The target was a bacterial acylphosphatase, and the starting design was an antibody Fv.

Target sequence: MEIVRKHIRFTGMVQGVGFRYKSSYVARSLGITGWVRNNADDSVEMEAQGTEEQIYRLLKMLNKDSYIRIDKIETDKLPVENAERSFRIIGY

Starting design: VH: QVQLVQSGAEVKKPGASVKVSCKASGYTFTHSFIHWVRQAPGQGLEWMGYINARVGLASYHQNFKDRVTMTRDTSISTAYMELSRLRSDDTAVYYCAREKVYGPDNTIDIIWGQGTTVTVSS VL: DIVMSQSPSSLSASVGDRVTITCKSSQSLYLGEIGKNYLAWYQQKPGKSPKLLIYWASTLQSGVPDRFSGSGSGTDFTLTISSLQPEDFATYYCQQFVRKPTFGQGTKLEIK

Co-folded model of the target and the binder:
Amino acid sequence: MEIVRKHIRFTGMVQGVGFRYKSSYVARSLGITGWVRNNADDSVEMEAQGTEEQIYRLLKMLNKDSYIRIDKIETDKLPVENAERSFRIIGY
Amino acid sequence: QVQLVQSGAEVKKPGASVKVSCKASGYTFTHSFIHWVRQAPGQGLEWMGYINARVGLASYHQNFKDRVTMTRDTSISTAYMELSRLRSDDTAVYYCAREKVYGPDNTIDIIWGQGTTVTVSS
Amino acid sequence: DIVMSQSPSSLSASVGDRVTITCKSSQSLYLGEIGKNYLAWYQQKPGKSPKLLIYWASTLQSGVPDRFSGSGSGTDFTLTISSLQPEDFATYYCQQFVRKPTFGQGTKLEIK
Repeated sequence: MEIVRKHIRFTGMVQGVGFRYKSSYVARSLGITGWVRNNADDSVEMEAQGTEEQIYRLLKMLNKDSYIRIDKIETDKLPVENAERSFRIIGY
Repeated sequence: QVQLVQSGAEVKKPGASVKVSCKASGYTFTHSFIHWVRQAPGQGLEWMGYINARVGLASYHQNFKDRVTMTRDTSISTAYMELSRLRSDDTAVYYCAREKVYGPDNTIDIIWGQGTTVTVSS
Repeated sequence: DIVMSQSPSSLSASVGDRVTITCKSSQSLYLGEIGKNYLAWYQQKPGKSPKLLIYWASTLQSGVPDRFSGSGSGTDFTLTISSLQPEDFATYYCQQFVRKPTFGQGTKLEIK
């Protein structure tokens, strides 16, 4: 299974609804590394590293949540970060 | 070790634009967010926005989004903030600040540049 | 935007005094899912850039003297300087980082 890294931007009702906590919880359970943060424009920004199937499962799990409404997902591929071992909530 | 060095003071006329640079050293530039914060004379701090240094995606405060552009050049580890259609009330010290992406869990690591004075007068 | 209100706007104190500055937010800064208060305190001296003192409401930044402490939760927060030193005369800002960062209006601490 090839490891990939993606930059992902989520638009919708994604702030103040537990999105970052759930992302972190699900990502860790799937073995995905990276980070998630709230953006100033009310979107959520993420970098996720794992197999395509792992990242797909993360997105499916987030879409199933009753309090989260994702209106748009924008993804771009990034170079892999070889030393990354955790998934974190970051912000400032 | 870690340092943000900003470009020098600028004097501008109303209607002009200013572009402030922020050169980073001592860390991996692409593993950071660069914030821009300004402070008018005798006033408090006003957050303007930030840029993700890795991908170049910027997020702006609503008050500035029509006049500000934040960019970076990863080859020289430099972030830029350009403010257009300057008015006299844009006179301020403009700071860049680096938010570190990687580090120990539950820590916040912020380093500030020295500030750039921009004066807008007729 | 989340409004941050500081009290007092200014105060005069002597070296060795215990000083308390308060900060109130228009919305809770506590995120229960994360278990953190998204509140920071900054110090700024004239002509200098801001210096981070405290984050997560009560966590002292590395290199900051332990006479500085932060407390509070939700909407009400306090910065305390237990024994004021000559280098502590400055303006202090609280700042939230739940969303778009916003700062309090500042508290100017002057020598008596």

Structures were predicted and binding outcomes inferred from them; nothing was measured. Numbering ran sequentially along each chain.

The heavy chain lay across the target's strands, with its F33, Y50 and V101 covering target W35 and R37. Heavy-chain R54 formed salt bridges to target E47 and E81, heavy-chain E99 to target R37, and heavy-chain D105 to target R88. Both chains surrounded target Y92, while light-chain CDR1 reached target Y21 and I89.

## Mutant 1

Introducing D to N at heavy-chain position 105 greatly decreased predicted affinity relative to the start. The aspartate, in CDR3, had paired with target R88. Asparagine kept the size but not the charge, and no reliable pose emerged, suggesting that the charge mattered.

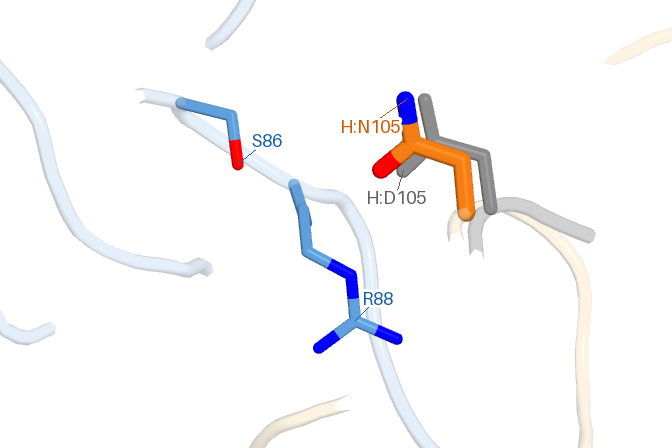
Heavy-chain D to N at position 105, with the old side chain gray, the new one orange, and target S86 and R88 blue. Each close-up shows one of several predicted models, with close polar atoms joined by dashes; the discussion ignores those that don't recur across predictions.

## Mutant 2

Following D to E at heavy-chain position 105, the target was predicted to be bound better, making this the best design so far. The longer acid bridged to target R28 instead of R88, and light-chain R99 gained a hydrogen bond to target Q15. The position seemed to favor a negative charge, with some freedom in its partner.

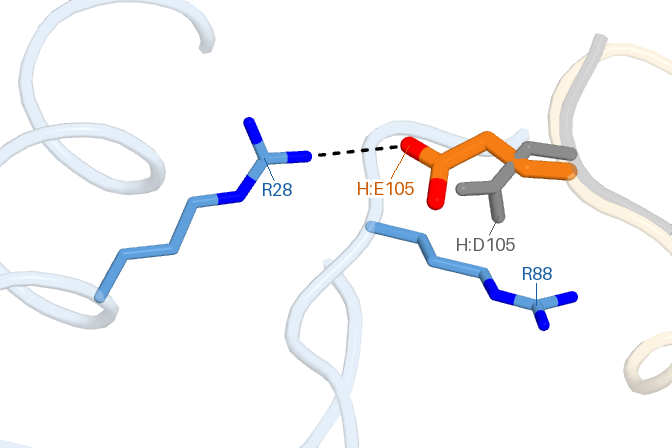
Heavy-chain D to E at position 105, with target R28 and R88.

## Mutant 3

When E to V at heavy-chain position 99 was introduced into the best design so far, modelled binding was severely weakened. The glutamate had formed a salt bridge with target R37 and rested against target Y92. The mutant could not be placed confidently, plausibly because valine left that arginine without its countercharge.

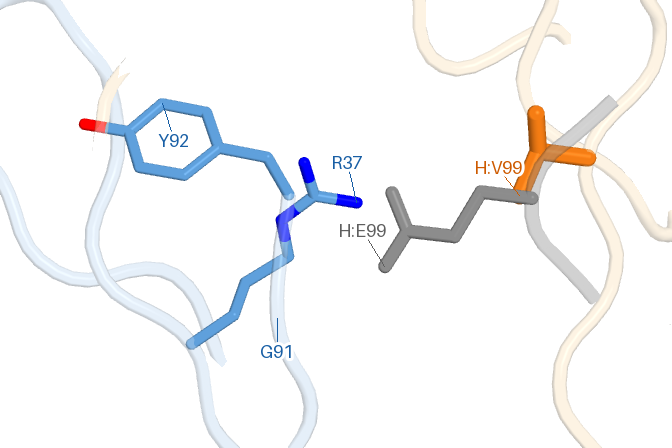
Heavy-chain E to V at position 99, with target R37, G91 and Y92.

## Mutant 4

The mutant with heavy-chain Y to F at position 50 and N to D at position 52, plus light-chain R to I at position 99, lost much predicted affinity. Heavy-chain Y50 had hydrogen-bonded to target N39 and A40, heavy-chain N52 to target E45, and light-chain R99 had engaged target Q15 and D42. No dependable pose remained. Lost polar groups or an acid facing target E45 could each have contributed.

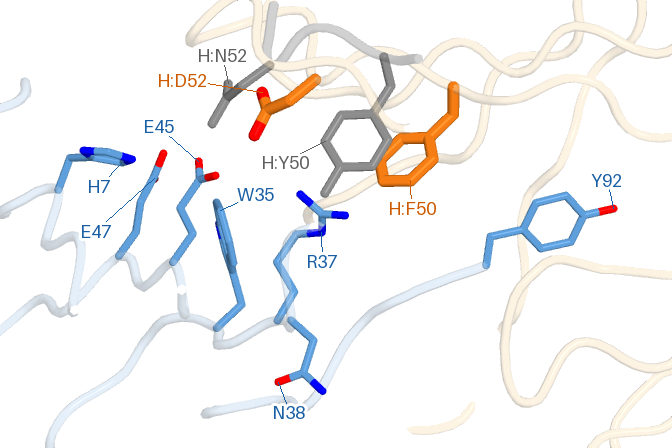
Heavy-chain Y to F at position 50 and N to D at position 52, with target residues including R37, N38 and E45.

## Mutant 5

Heavy-chain H to N at position 31 and I to L at position 108, with light-chain I to L at position 34, rendered the binder far less potent in the prediction. Heavy-chain N31 only grazed target E81, where histidine had hydrogen-bonded. Heavy-chain position 108 still lacked a stable contact, and light-chain L34 still met target I89. Light-chain R99 also lost its bonds to target Q15 and D42, so the damage may have been partly indirect.

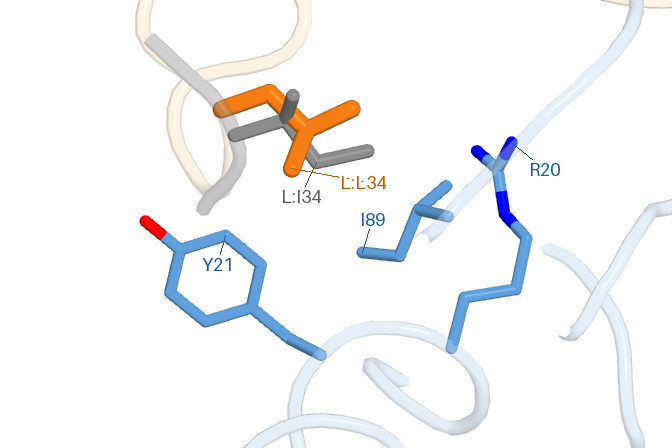
Light-chain I to L at position 34, with target R20, Y21 and I89.

## Mutant 6

For heavy-chain Y to M at position 102 and I to V at position 110, with light-chain F to Y at position 97, the computed verdict was worse binding. Methionine lay against target E81 but gave up tyrosine's hydrogen bonds to target R5 and E84. Heavy-chain V110 lost a marginal contact with target Y92, while light-chain Y97 stayed against that ring. No single replacement could be blamed.

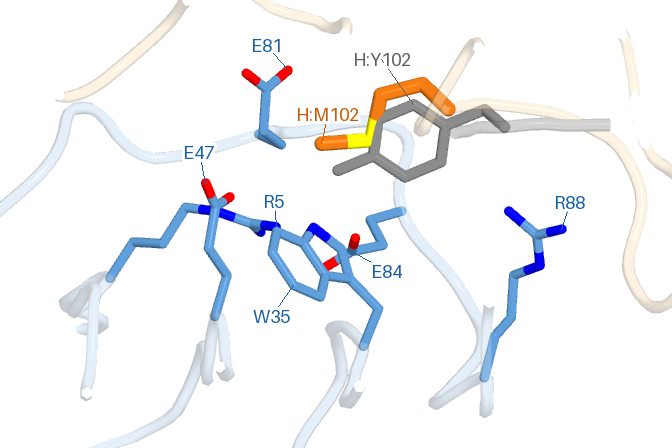
Heavy-chain Y to M at position 102, with target residues including R5, E81 and E84.

## Mutant 7

Introducing E to D at light-chain position 33 left predicted affinity about unchanged, and it was not kept. The shorter acid traded contact with target Y21 for a salt bridge to target R20. Heavy-chain Y50 gained packing against target A40, while light-chain R99 lost its bond to target Q15. Gains and losses apparently balanced.

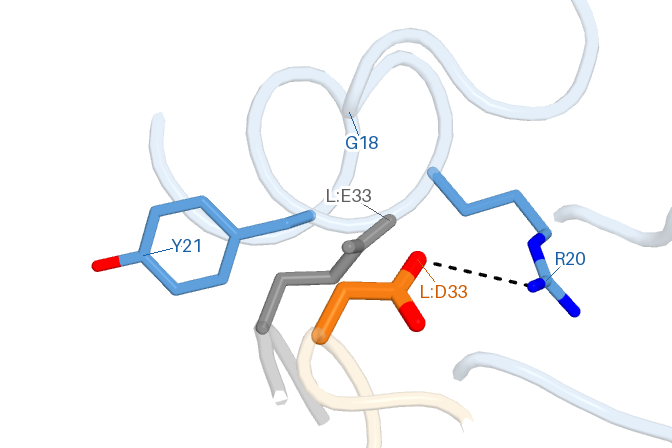
Light-chain E to D at position 33, with target G18, R20 and Y21.

## Mutant 8

Following heavy-chain V to T at position 55, L to F at position 57 and Y to H at position 102, the target was predicted to be bound far worse. The valine and leucine, in CDR2, had leaned on target H7 and R9, and the tyrosine had bonded to target R5 and E84. Without a trustworthy pose, the contacts could not explain the loss.

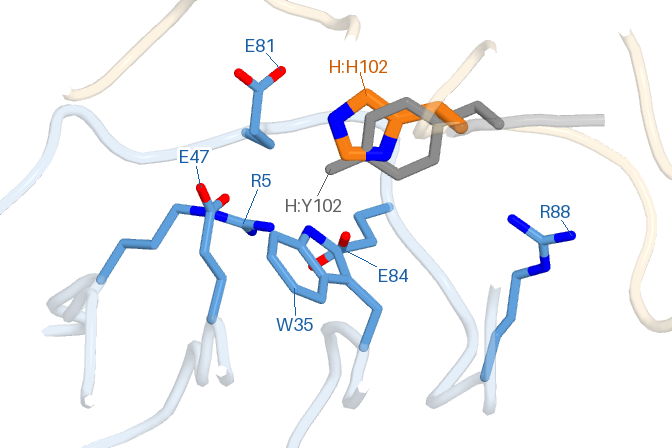
Heavy-chain Y to H at position 102, with target residues including R5, W35 and E84.

## Mutant 9

When heavy-chain F to Y at position 33 was introduced with light-chain L to D at position 31 and I to Q at position 34, modelled binding was greatly improved. This became the best design so far.

Heavy-chain Y33 kept its ring against target W35 and R37 and added a hydrogen bond to target E45. Light-chain D31 formed a salt bridge with target R20, which leucine had only brushed. Light-chain Q34 stayed against target I89 and bonded to its backbone. Elsewhere, heavy-chain Y102 switched a hydrogen bond from target E84 to E47. Each replacement supplied a polar partner to a nearby target group, a likely source of the gain, though their shares were not separated.

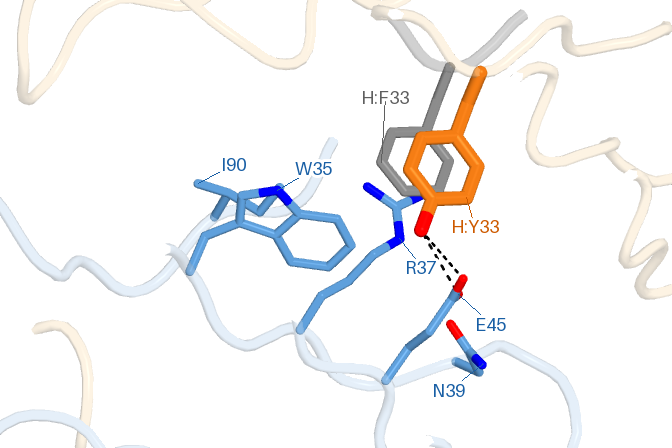
Heavy-chain F to Y at position 33, with target residues including W35, R37 and E45.

## Mutant 10

The mutant with heavy-chain Y to F at position 102 and G to A at position 103, plus light-chain Y to L at position 38, gained predicted affinity and became the best design so far.

Heavy-chain F102 gave up hydrogen bonds to target R5 and E47 but lay against target W35 as well as E81. Heavy-chain A103 retained the backbone bond to target R88, and light-chain L38 shed faint contacts with target R20 and I89. Heavy-chain I108 and light-chain Y42 closed around target Y92 as heavy-chain H35 lost contact, and light-chain Q34 lost its backbone bond. Better packing may have outweighed the missing hydrogen bonds.

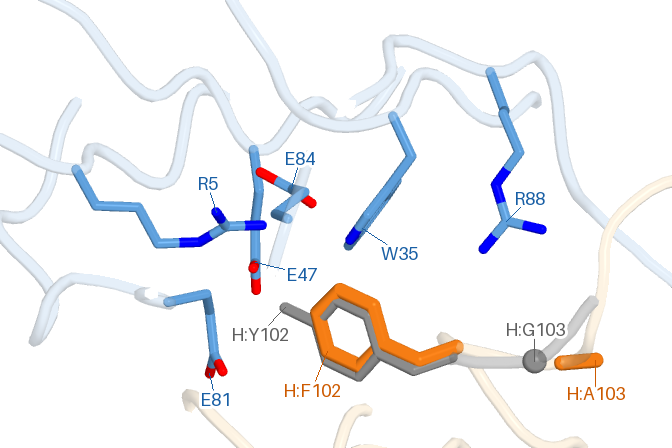
Heavy-chain Y to F at position 102 and G to A at position 103, with target residues including W35, E81 and R88.

## Mutant 11

Heavy-chain N to Y at position 52, with light-chain F to V at position 97 and K to F at position 100, rendered the binder less potent in the model. Tyrosine exchanged asparagine's bond to target E45 for one to E47 and touched target H7 and W35. Light-chain V97 still met target Y92, and light-chain F100 added a backbone bond to target A40 and contact with D41. However, heavy-chain Y33 and Y50 lost their hold on target W35 and R37, respectively, suggesting that new contacts displaced more useful ones.

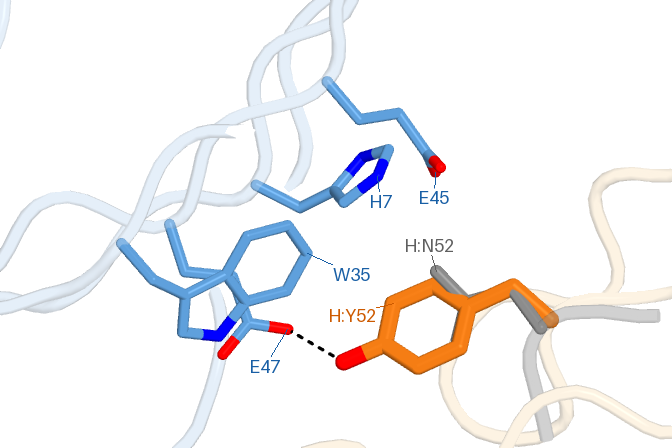
Heavy-chain N to Y at position 52, with target H7, W35, E45 and E47.

## Mutant 12

For N to K at heavy-chain position 52, the computed verdict was much worse binding. Lysine turned the hydrogen bond with target E45 into a salt bridge and also bonded to target N39. Yet heavy-chain Y33 came off target W35, heavy-chain W47 came off target A40, and heavy-chain Y50 lost its bond to target R37. The long side chain probably disturbed its neighbors despite its complementary charge.

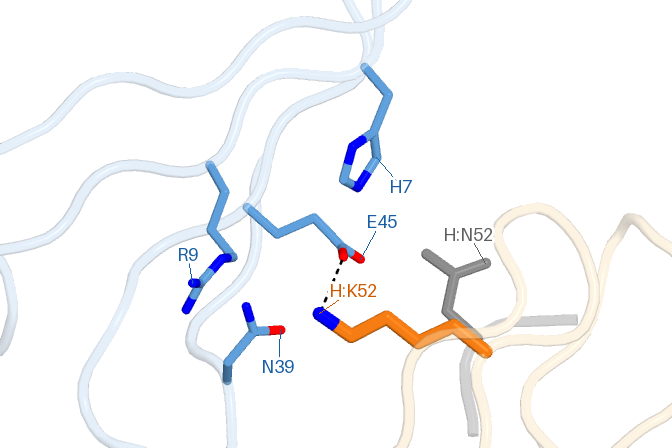
Heavy-chain N to K at position 52, with target H7, R9, N39 and E45.

## Mutant 13

Introducing heavy-chain Y to F at position 33 and Y to H at position 50, with light-chain D to N at position 31, sharply decreased predicted affinity. Heavy-chain F33 kept its packing but could not hydrogen-bond to target E45. Heavy-chain H50 touched target Y92 in place of tyrosine's network with target R37, N39 and A40. Light-chain N31 lost the salt bridge and scarcely reached target R20. Any of these polar losses could have mattered.

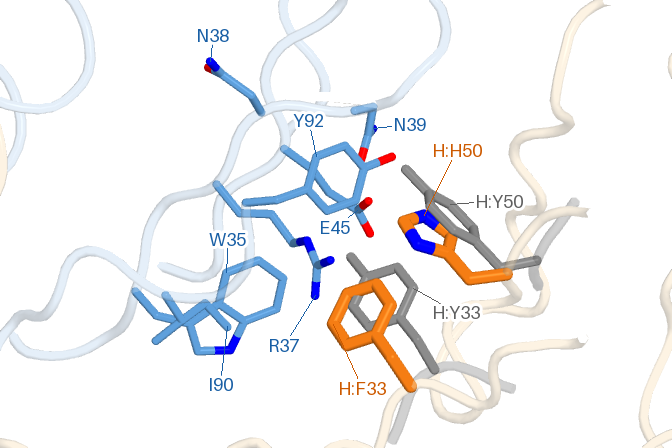
Heavy-chain Y to F at position 33 and Y to H at position 50, with target residues including R37, N39, E45 and Y92.

## Mutant 14

Following heavy-chain F to Y at position 102 and A to V at position 103, with light-chain D to N at position 31, the target was predicted to be bound much less well. Heavy-chain Y102 still touched target W35 and regained a bond to target R5, and heavy-chain V103 kept the backbone bond to target R88. Light-chain N31 offered target R20 a hydrogen bond instead of a salt bridge. That lost charge, shared with the previous mutant, was a suspect, but so was valine's bulk.

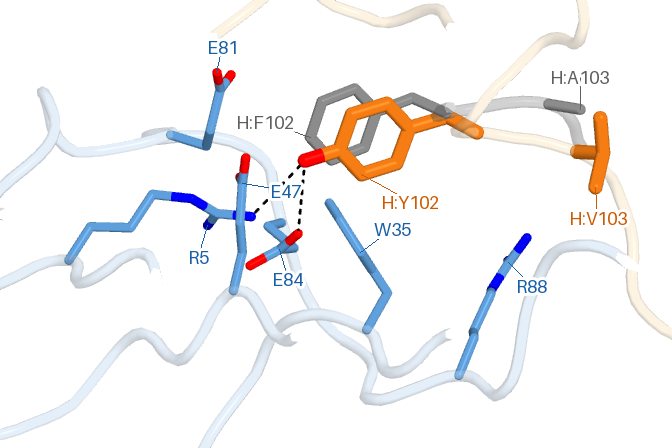
Heavy-chain F to Y at position 102 and A to V at position 103, with target residues including R5, W35 and R88.

## Mutant 15

When R to N at light-chain position 99 was introduced, modelled binding was left essentially unchanged, and the replacement was not kept. The salt bridge to target D42 gave way to hydrogen bonds with target Q15 and D42 and contact with A40. A neutral polar residue appeared sufficient here.

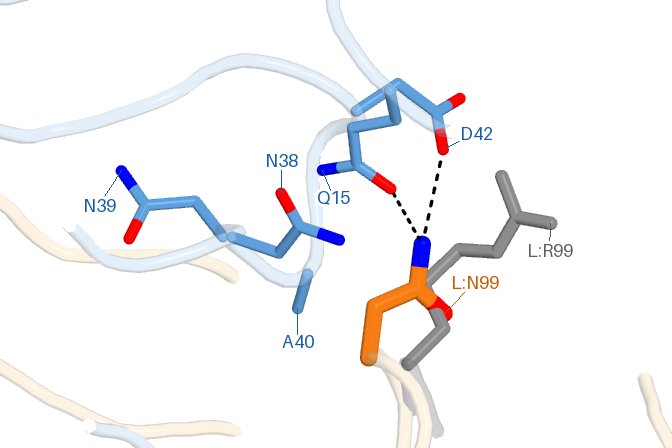
Light-chain R to N at position 99, with target residues including Q15, A40 and D42.

## Final design

Mutant 10 was the best overall, with a confidently modelled interface and far better predicted binding than the start. It carried heavy-chain Y33, F102, A103 and E105, and light-chain D31, Q34 and L38.

Final sequence: VH: QVQLVQSGAEVKKPGASVKVSCKASGYTFTHSYIHWVRQAPGQGLEWMGYINARVGLASYHQNFKDRVTMTRDTSISTAYMELSRLRSDDTAVYYCAREKVFAPENTIDIIWGQGTTVTVSS VL: DIVMSQSPSSLSASVGDRVTITCKSSQSLYDGEQGKNLLAWYQQKPGKSPKLLIYWASTLQSGVPDRFSGSGSGTDFTLTISSLQPEDFATYYCQQFVRKPTFGQGTKLEIK

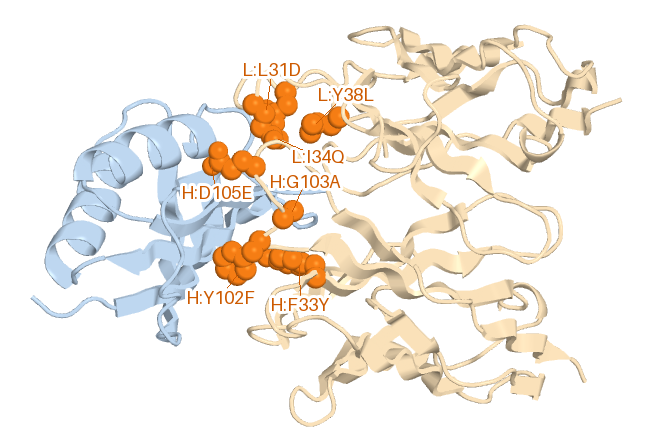
The final complex, with the target pale blue, the binder pale orange, and side chains that differ from the start as orange spheres.

The predictions favored aromatic cover over target W35 and R37: tyrosines at heavy-chain positions 33 and 50, which also made hydrogen bonds, and phenylalanine at heavy-chain position 102. They favored acids near the target's arginines, with heavy-chain E99 at target R37, light-chain D31 and E33 at target R20, and heavy-chain E105, which finally rested against target R88. The best design also retained heavy-chain R54 between target E47 and E81, and enclosed target Y92 with heavy-chain I108 and I110 and light-chain Y42, Q95 and F97.

The clearest things to avoid were removing the charge at heavy-chain positions 99 or 105 and putting a long side chain in place of the compact heavy-chain N52. Combined replacements also argued, less directly, against disturbing heavy-chain Y50 or light-chain D31. New contacts did not improve predicted binding when the hold on target W35 and R37 loosened with them.